The target is a HEAT repeat domain-containing protein from Eggerthellaceae, and the sequence shown may be just one domain of it.

Target sequence: MEEITKSGVRALVEAGDERALLALFDEDPSRVRRYLTRLTRAADDACRARAVVCFRTLSRERSAHMPEFFLEIVRRSLWEMNEEGGNVAWSAPEVAGAVIAGSPVRYGGFFSYLFHAAVDEPSFQPSLLAAFELVSAADPSLTRPFEEQARALREAL

The site is mostly helical. It includes hydrophobic and aromatic residues (L71, V74, L78, W79, F110, Y113), polar ones (N82, H116) and charged ones (E72, R75, E84, D120, E121). The starting design is a 94-residue minibinder that meets it mainly through helices 4 and 5.

Starting design: MSRKENTEKFEKEFKENVDPEEFETYEKFKDDEEFGKFKSLIAKAYFQTDDKRERRKLHKLFFFLLFLFQTGDSERYLKFFEKFAKKFLKRKKR

A model of the two together, with the target as the first chain:
């Protein structure tokens, strides 16, 4: 059995090989989460977007079995938006949004916290809009209360 | 301004800016002793600063506090929360 590596996870993310990624996740969930998180901070926009989609897939496929694991991802993302070093975690809104969008019945109640954490911080606003689109696609009722604010934000960017 | 007065003023401003789901969570925990302690700390810090950016940060911390109490696993994050709030209080030398 091969050790799970950063380059191995990146290759699966870039290939869109969700089945293989889930197999690695089942072997070492924490390591796959850490390597995906690094990819959401990468300079390559396409790589970041694919890594975010991978968080949605993991949440959709595994949160029923591991609900606290994915809740902790949301909790950590929200904390990063409030911490002094939050500018480094520019994609934190998308990561939280992807987890919510993957399991909206389970985590949808946390979208309002995500929106409030990011809406007034310019460095998080593009990522918040991406998170908004992911969550809205999964369940429009979760984003409906914030639609006017999101529209105004899109126009200002 | 007294701790009670600060808390009441902060609560009024908070209630003007929340949605129904956030208000329901606040109502669930508003009388909790530990929640009240952290709420008072935030309110004191909020009214010791004139900086709008710092006030927005303290509002965000309050929403994070609600999230922590709603989800129940909070000890690590409450330590960071207290450190953040005390940083604002220290800027105003008594």

Every structure and every effect on binding described here comes from computation, not from experiment. Each step alters the running best, which at first is the starting design.

## Step 1: F81V

Binder F81, in helix 5, has no steady contact with the target. It seems that F81V, when placed in the running best, is strongly favorable to predicted binding. Valine makes no steady contact either, and binder L61 stops packing on target N82. The contacts do not explain the gain, though a smaller side chain may let the binder's helices settle differently. V81 is carried forward.

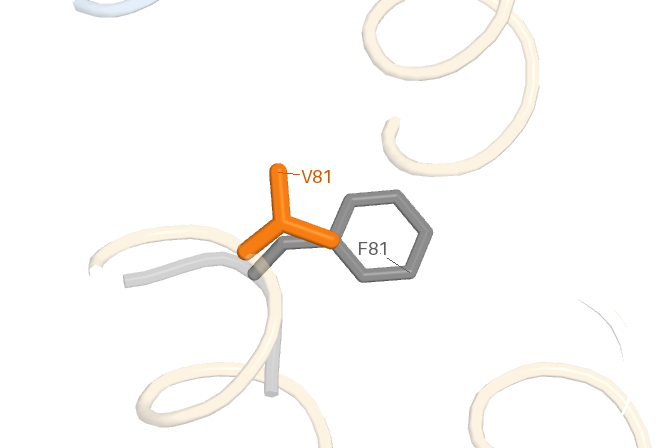
F81V, with no target residue near enough to draw; close-ups show the old side chain in gray, the new one in orange and target residues in blue. Only one of the repeated predictions is pictured each time, with dashes for its possible hydrogen bonds; the discussion ignores those that don't recur across predictions.

## Step 2: K87L

Binder K87, in helix 5, only grazes target E84. When K87L is introduced into the running best, predicted binding is greatly weakened. The variant has no reliably modelled pose, so its contacts cannot be read. Losing a positive charge near the glutamate may matter. The change is discarded.

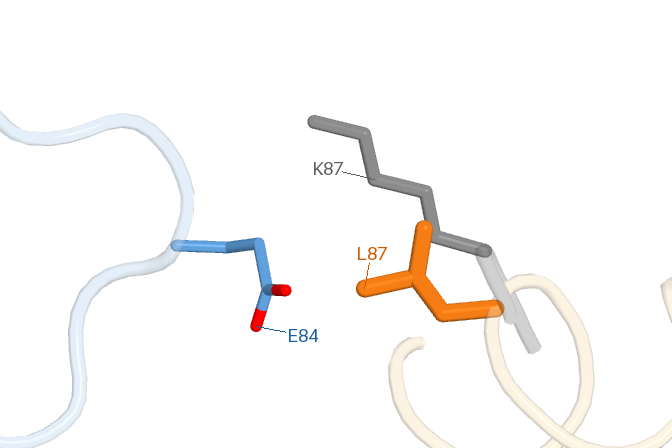
K87L with target E84.

## Step 3: K87Y

The same lysine, at the fringe of target E84, is changed by K87Y. What follows for binding is a large predicted impairment. Tyrosine finds no steady partner, and binder L61 loses its backbone hydrogen bond to target N82, among other shifts. Both uncharged replacements fare badly, suggesting that the charge is worth more than its light contact implies. K87 stays.

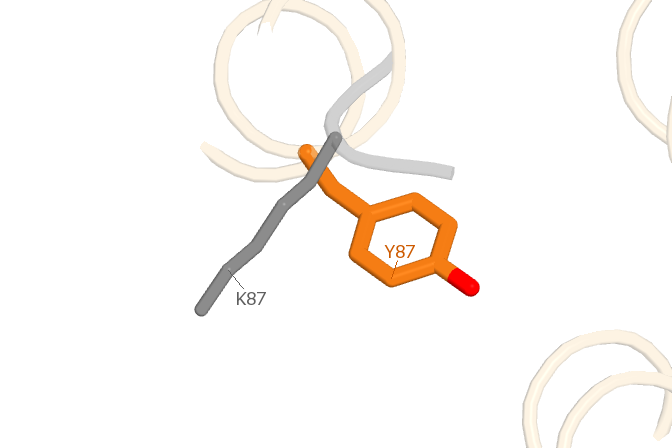
K87Y, with the old binder laid onto the new pose and no target residue near enough to draw.

## Step 4: N17L and F80L

Binder N17, in helix 1, brushes target H116, while F80, in helix 5, packs on target W79. Versus the running best, the N17L/F80L variant is probably the stronger binder. Both leucines keep the old contacts, so packing on W79 does not appear to need an aromatic ring here. Neither change can be credited alone, and both are kept.

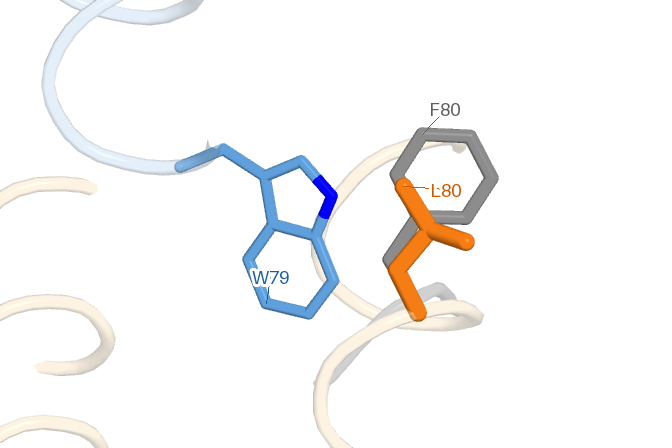
F80L with target W79.

## Step 5: R56N and F67K

In binder helix 4, R56 forms a salt bridge with target D120, and F67 nestles among target V74, R75, L78, F110 and Y113. It seems that R56N with F67K is highly unfavorable to predicted binding. No trustworthy pose emerges. Burying a lysine in a largely hydrophobic pocket is a likely cost, but the asparagine also gives up a charge pair. Both changes are dropped.

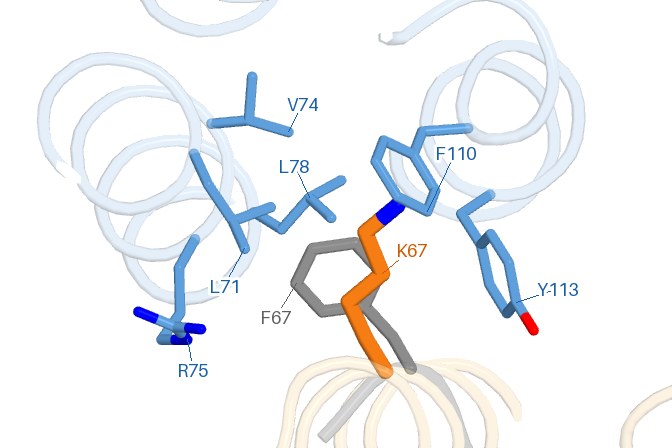
F67K laid onto the earlier design's pose, with target L71, V74, R75, L78, F110 and Y113.

## Step 6: K57R and F88Y

Binder K57, in helix 4, forms a salt bridge with target E84, which F88 in helix 5 just reaches. When K57R and F88Y are introduced, modelled binding is weakened. Neither new residue holds a steady contact, and the backbone hydrogen bond from binder L61 to target N82 disappears. Preserving a charge does not guarantee preserving its salt bridge, although the tyrosine may share the blame. The running best stands.

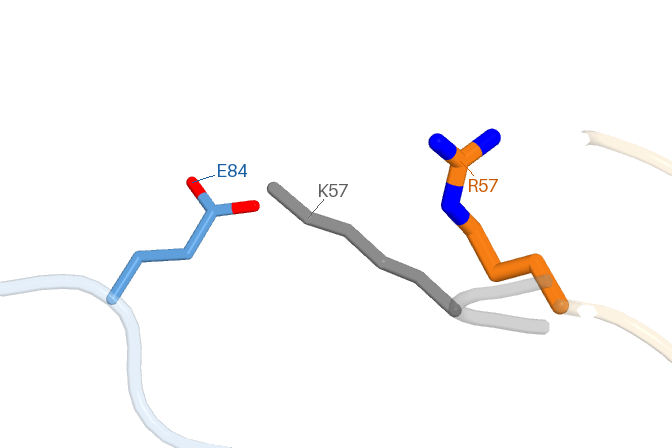
K57R with target E84.

## Step 7: F23R

Binder helix 2 is changed by F23R, at a position with no lasting target contact. What follows for predicted binding is essentially no net effect. Arginine also stays clear of the target, which probably explains why so different a side chain is tolerated. F23 is retained.

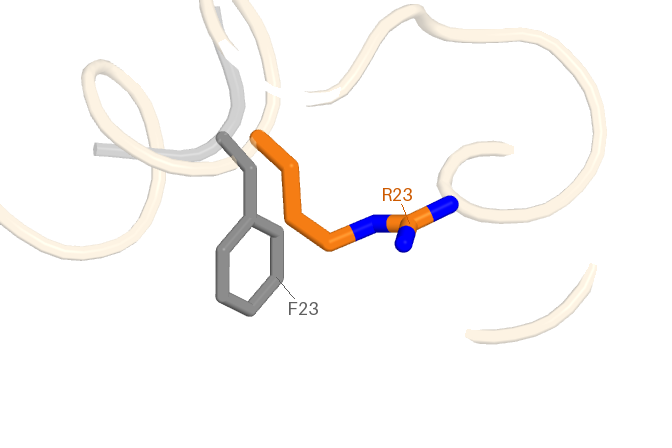
F23R, with no target residue near enough to draw.

## Step 8: T71L

Binder T71, in helix 4, rests on target L71 and F110 and hydrogen-bonds to target R75. Versus the running best, the T71L variant is probably much the weaker binder. Leucine keeps the hydrophobic contacts but cannot make the side-chain hydrogen bond. Binder F64 also loses target R75, and binder F84 loses target W79. The position seems to suit a small, polar residue, and threonine stays.

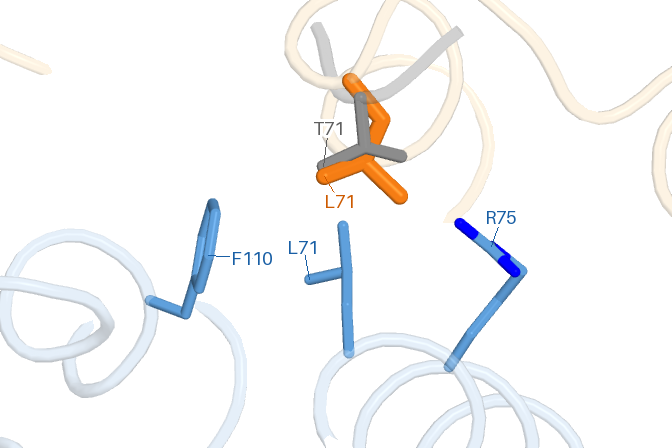
Binder T71L with target L71, R75 and F110.

## Step 9: F67Y

Binder F67 sits in the pocket of target V74, R75, L78, F110 and Y113. It seems that F67Y, which adds only a hydroxyl, is strongly unfavorable to predicted binding. Tyrosine touches the same residues, so the contacts alone do not reveal why. A buried hydroxyl may crowd the pocket or lack a partner, consistent with the poor showing of the variant carrying polar K67. F67 is kept.

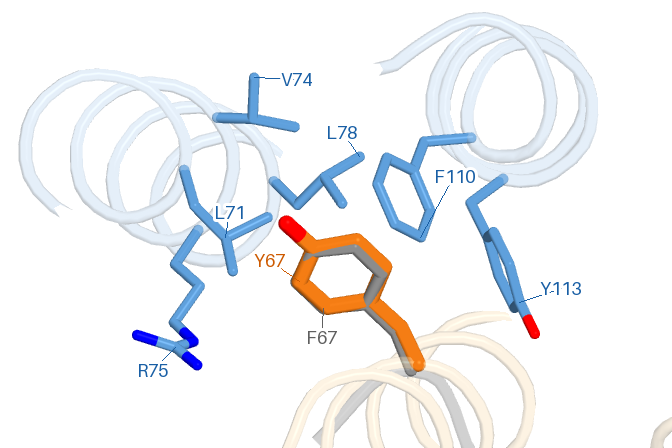
F67Y with target L71, V74, R75, L78, F110 and Y113.

## Step 10: F84L

Binder F84, in helix 5, lies against target W79 and E84. When F84L is introduced into the running best, predicted binding is improved. Leucine keeps W79 and no longer packs on the glutamate. A smaller hydrophobic group may fit the tryptophan without pressing on its charged neighbor. L84 joins the running best.

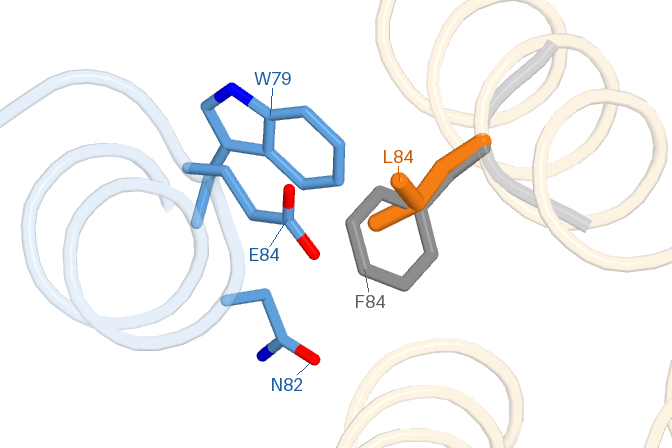
Binder F84L with target W79, N82 and E84.

## Step 11: K57Y and R91Y

In the current model, binder K57 lightly touches target N82, and R91, in a binder loop, forms a salt bridge with target E84. The binder is changed by K57Y and R91Y. What follows is a predicted impairment of binding. Y57 packs on N82 and hydrogen-bonds to its backbone, but Y91 has no steady contact. The new interactions may not repay the removal of positive charges near E84. Neither change is adopted.

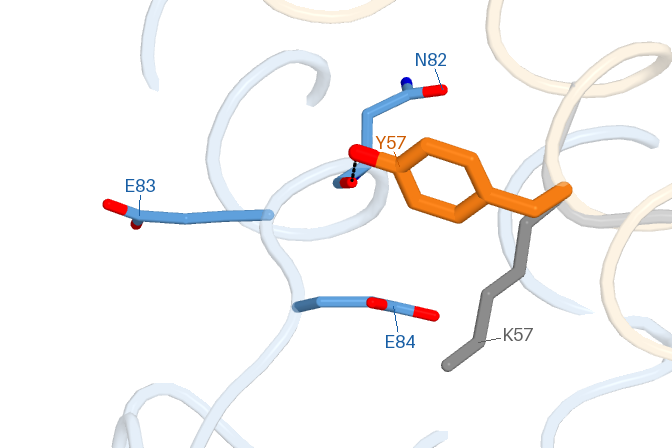
K57Y with target N82, E83 and E84.

## Step 12: R56Q and Q70H

In binder helix 4, R56 packs on target D120, while Q70 packs on and hydrogen-bonds to target Y113. Versus the running best, the R56Q/Q70H variant is probably the stronger binder. Glutamine still meets D120. Histidine keeps both interactions with Y113 and adds packing on target F110, and binder R53 gains a hydrogen bond to the D120 backbone, though some hydrogen bonds elsewhere are lost. A polar ring plausibly suits this aromatic patch, but its effect is not isolated. Both changes are carried forward.

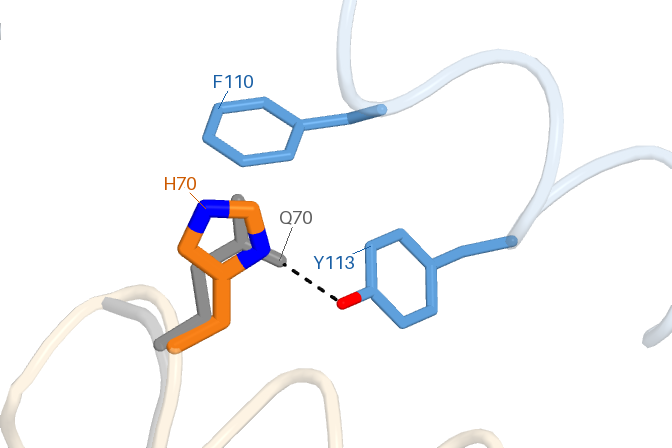
Q70H with target F110 and Y113.

## Step 13: R55K and S74D

Neither binder R55, in helix 4, nor S74, in the following loop, contacts the target steadily. It seems that R55K with S74D is very unfavorable to predicted binding. K55 remains out of contact. D74 forms a salt bridge with target R75 but also lies close to target E72, so repulsion may offset the attraction. Binder Q56 loses target D120 as well. The pair is discarded.

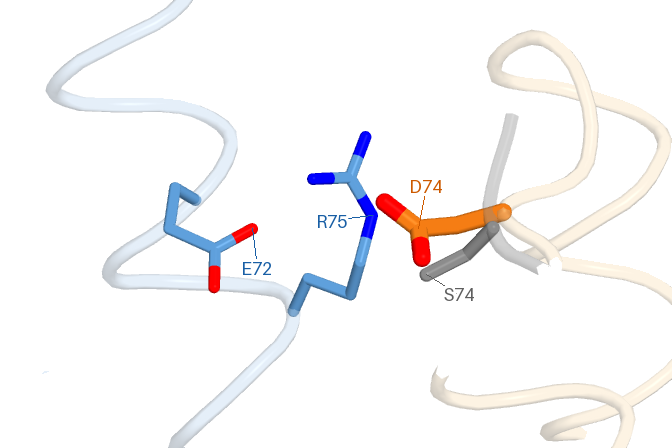
S74D with target E72 and R75.

## Step 14: F63M

Binder F63, in helix 4, packs on target H116. When F63M is introduced, computed binding is weakened. Methionine packs on target Y113 instead, leaving H116. A flat, rigid ring probably covers the histidine better than a flexible chain does. F63 remains.

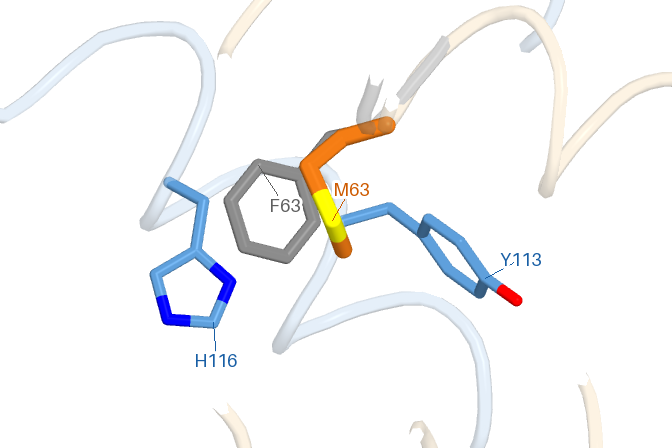
F63M with target Y113 and H116.

## Step 15: Q48A and F88L

Binder Q48, in helix 3, has no steady target contact, and F88 skims target E84. The binder is changed by Q48A and F88L. What follows is little net effect on predicted binding. Alanine makes no contact and leucine remains marginal, as fits peripheral positions. Binder K87 gains a salt bridge with E84, without evident overall benefit. The running best is unchanged.

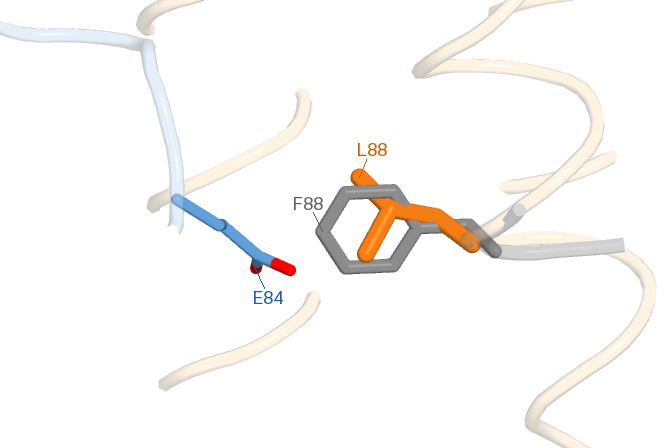
F88L with target E84.

## Step 16: R53E and L61N

In binder helix 4, R53 hydrogen-bonds to the backbone of target D120 and forms a salt bridge with E121. The backbone of binder L61 hydrogen-bonds to target N82. Versus the running best, the R53E/L61N variant is probably a far weaker binder. E53 loses both partners, and N61 hardly meets N82. Charge reversal beside an acidic loop is a likely cause, though the asparagine may contribute. Both are rejected.

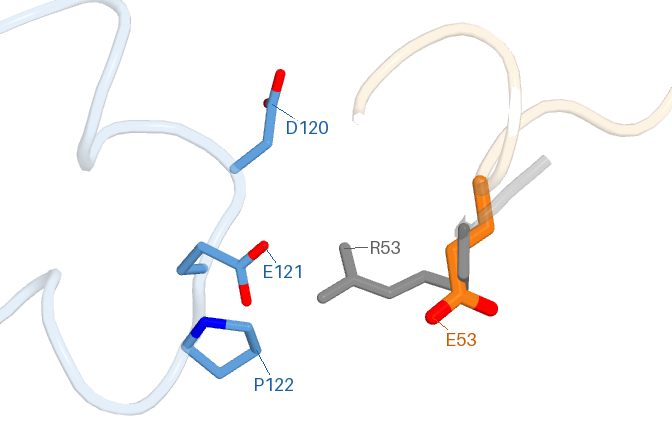
R53E with target D120, E121 and P122.

## Step 17: K60L and T71L

Binder K60, in helix 4, hydrogen-bonds to the backbone of target M81 and packs on A117. Binder T71 packs on target L71 and F110. It seems that K60L with T71L is strongly unfavorable to predicted binding. The binder takes a different pose, with L60 against target R75, L78, W79, F110 and Y113, and its own L71 against target P67, L71 and R106. Since T71L already fares badly alone, the cost of K60L is uncertain. Neither is kept.

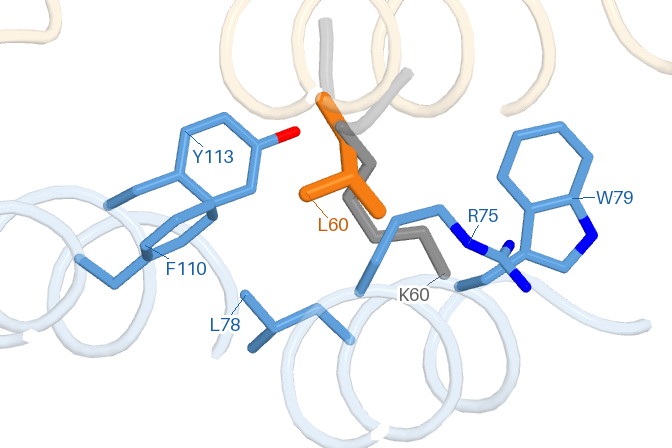
K60L, with the old binder laid onto the new pose, and target R75, L78, W79, F110 and Y113.

## Step 18: E22R and L66R

Binder E22, in helix 2, packs on target S112 and hydrogen-bonds to H116. Binder L66, in helix 4, packs on target Y113. When E22R and L66R are introduced, predicted binding is weakened. R22 hydrogen-bonds to S112 and the backbone of target G109 instead, while R66 scarcely reaches Y113. Binder R53 and Q56 lose their contacts with target D120. Either arginine could be responsible, and both are dropped.

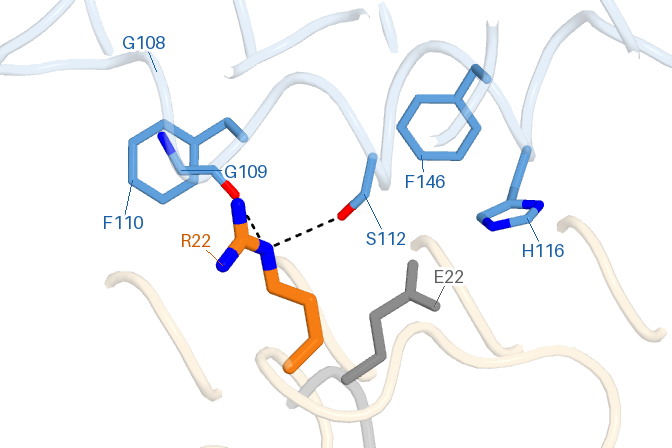
E22R with target G108, G109, F110, S112, H116 and F146.

## What this target wants

The best design overall is the one from step 12, carrying N17L, R56Q, Q70H, F80L, F81V and F84L. It is predicted to bind far better than the start, with a confidently modelled interface.

Final design: MSRKENTEKFEKEFKELVDPEEFETYEKFKDDEEFGKFKSLIAKAYFQTDDKRERQKLHKLFFFLLFLFHTGDSERYLKLVEKLAKKFLKRKKR

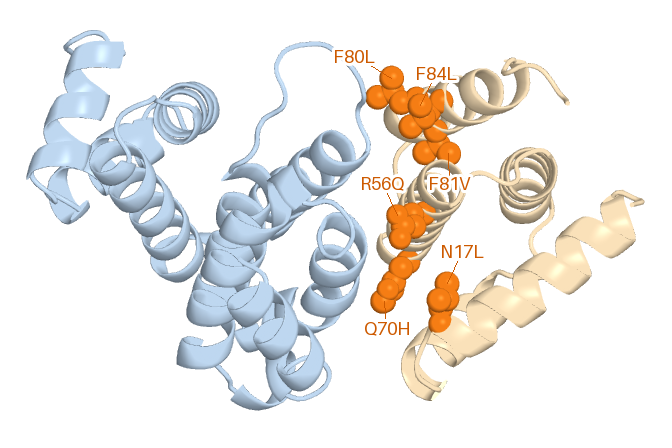
The final complex, with the target in pale blue, the binder in pale orange and side chains that differ from the start as orange spheres.

The predictions favor a hydrophobic center on binder helix 4: F67 in the pocket of target V74, L78, F110 and Y113, F63 on target H116, and F64 and L66 packed alongside. Next to these, they favor a small hydroxyl-bearing residue at binder 71 and accommodate a polar ring at 70. On helix 5, leucines at 80 and 84 suit target W79, and valine is preferred to phenylalanine at 81 despite making no steady contact.

Around the rim, the predictions favor keeping binder K57, K87 and R91 on the side facing target E84, R53 by target D120 and E121, and E22 by target H116, although only K87 is tested alone. They disfavor polar groups at binder 67, leucine at 71 and methionine at 63, and probably acidic residues beside the target's own acids. A new contact is not enough by itself, since several variants gain one and still lose predicted binding strength.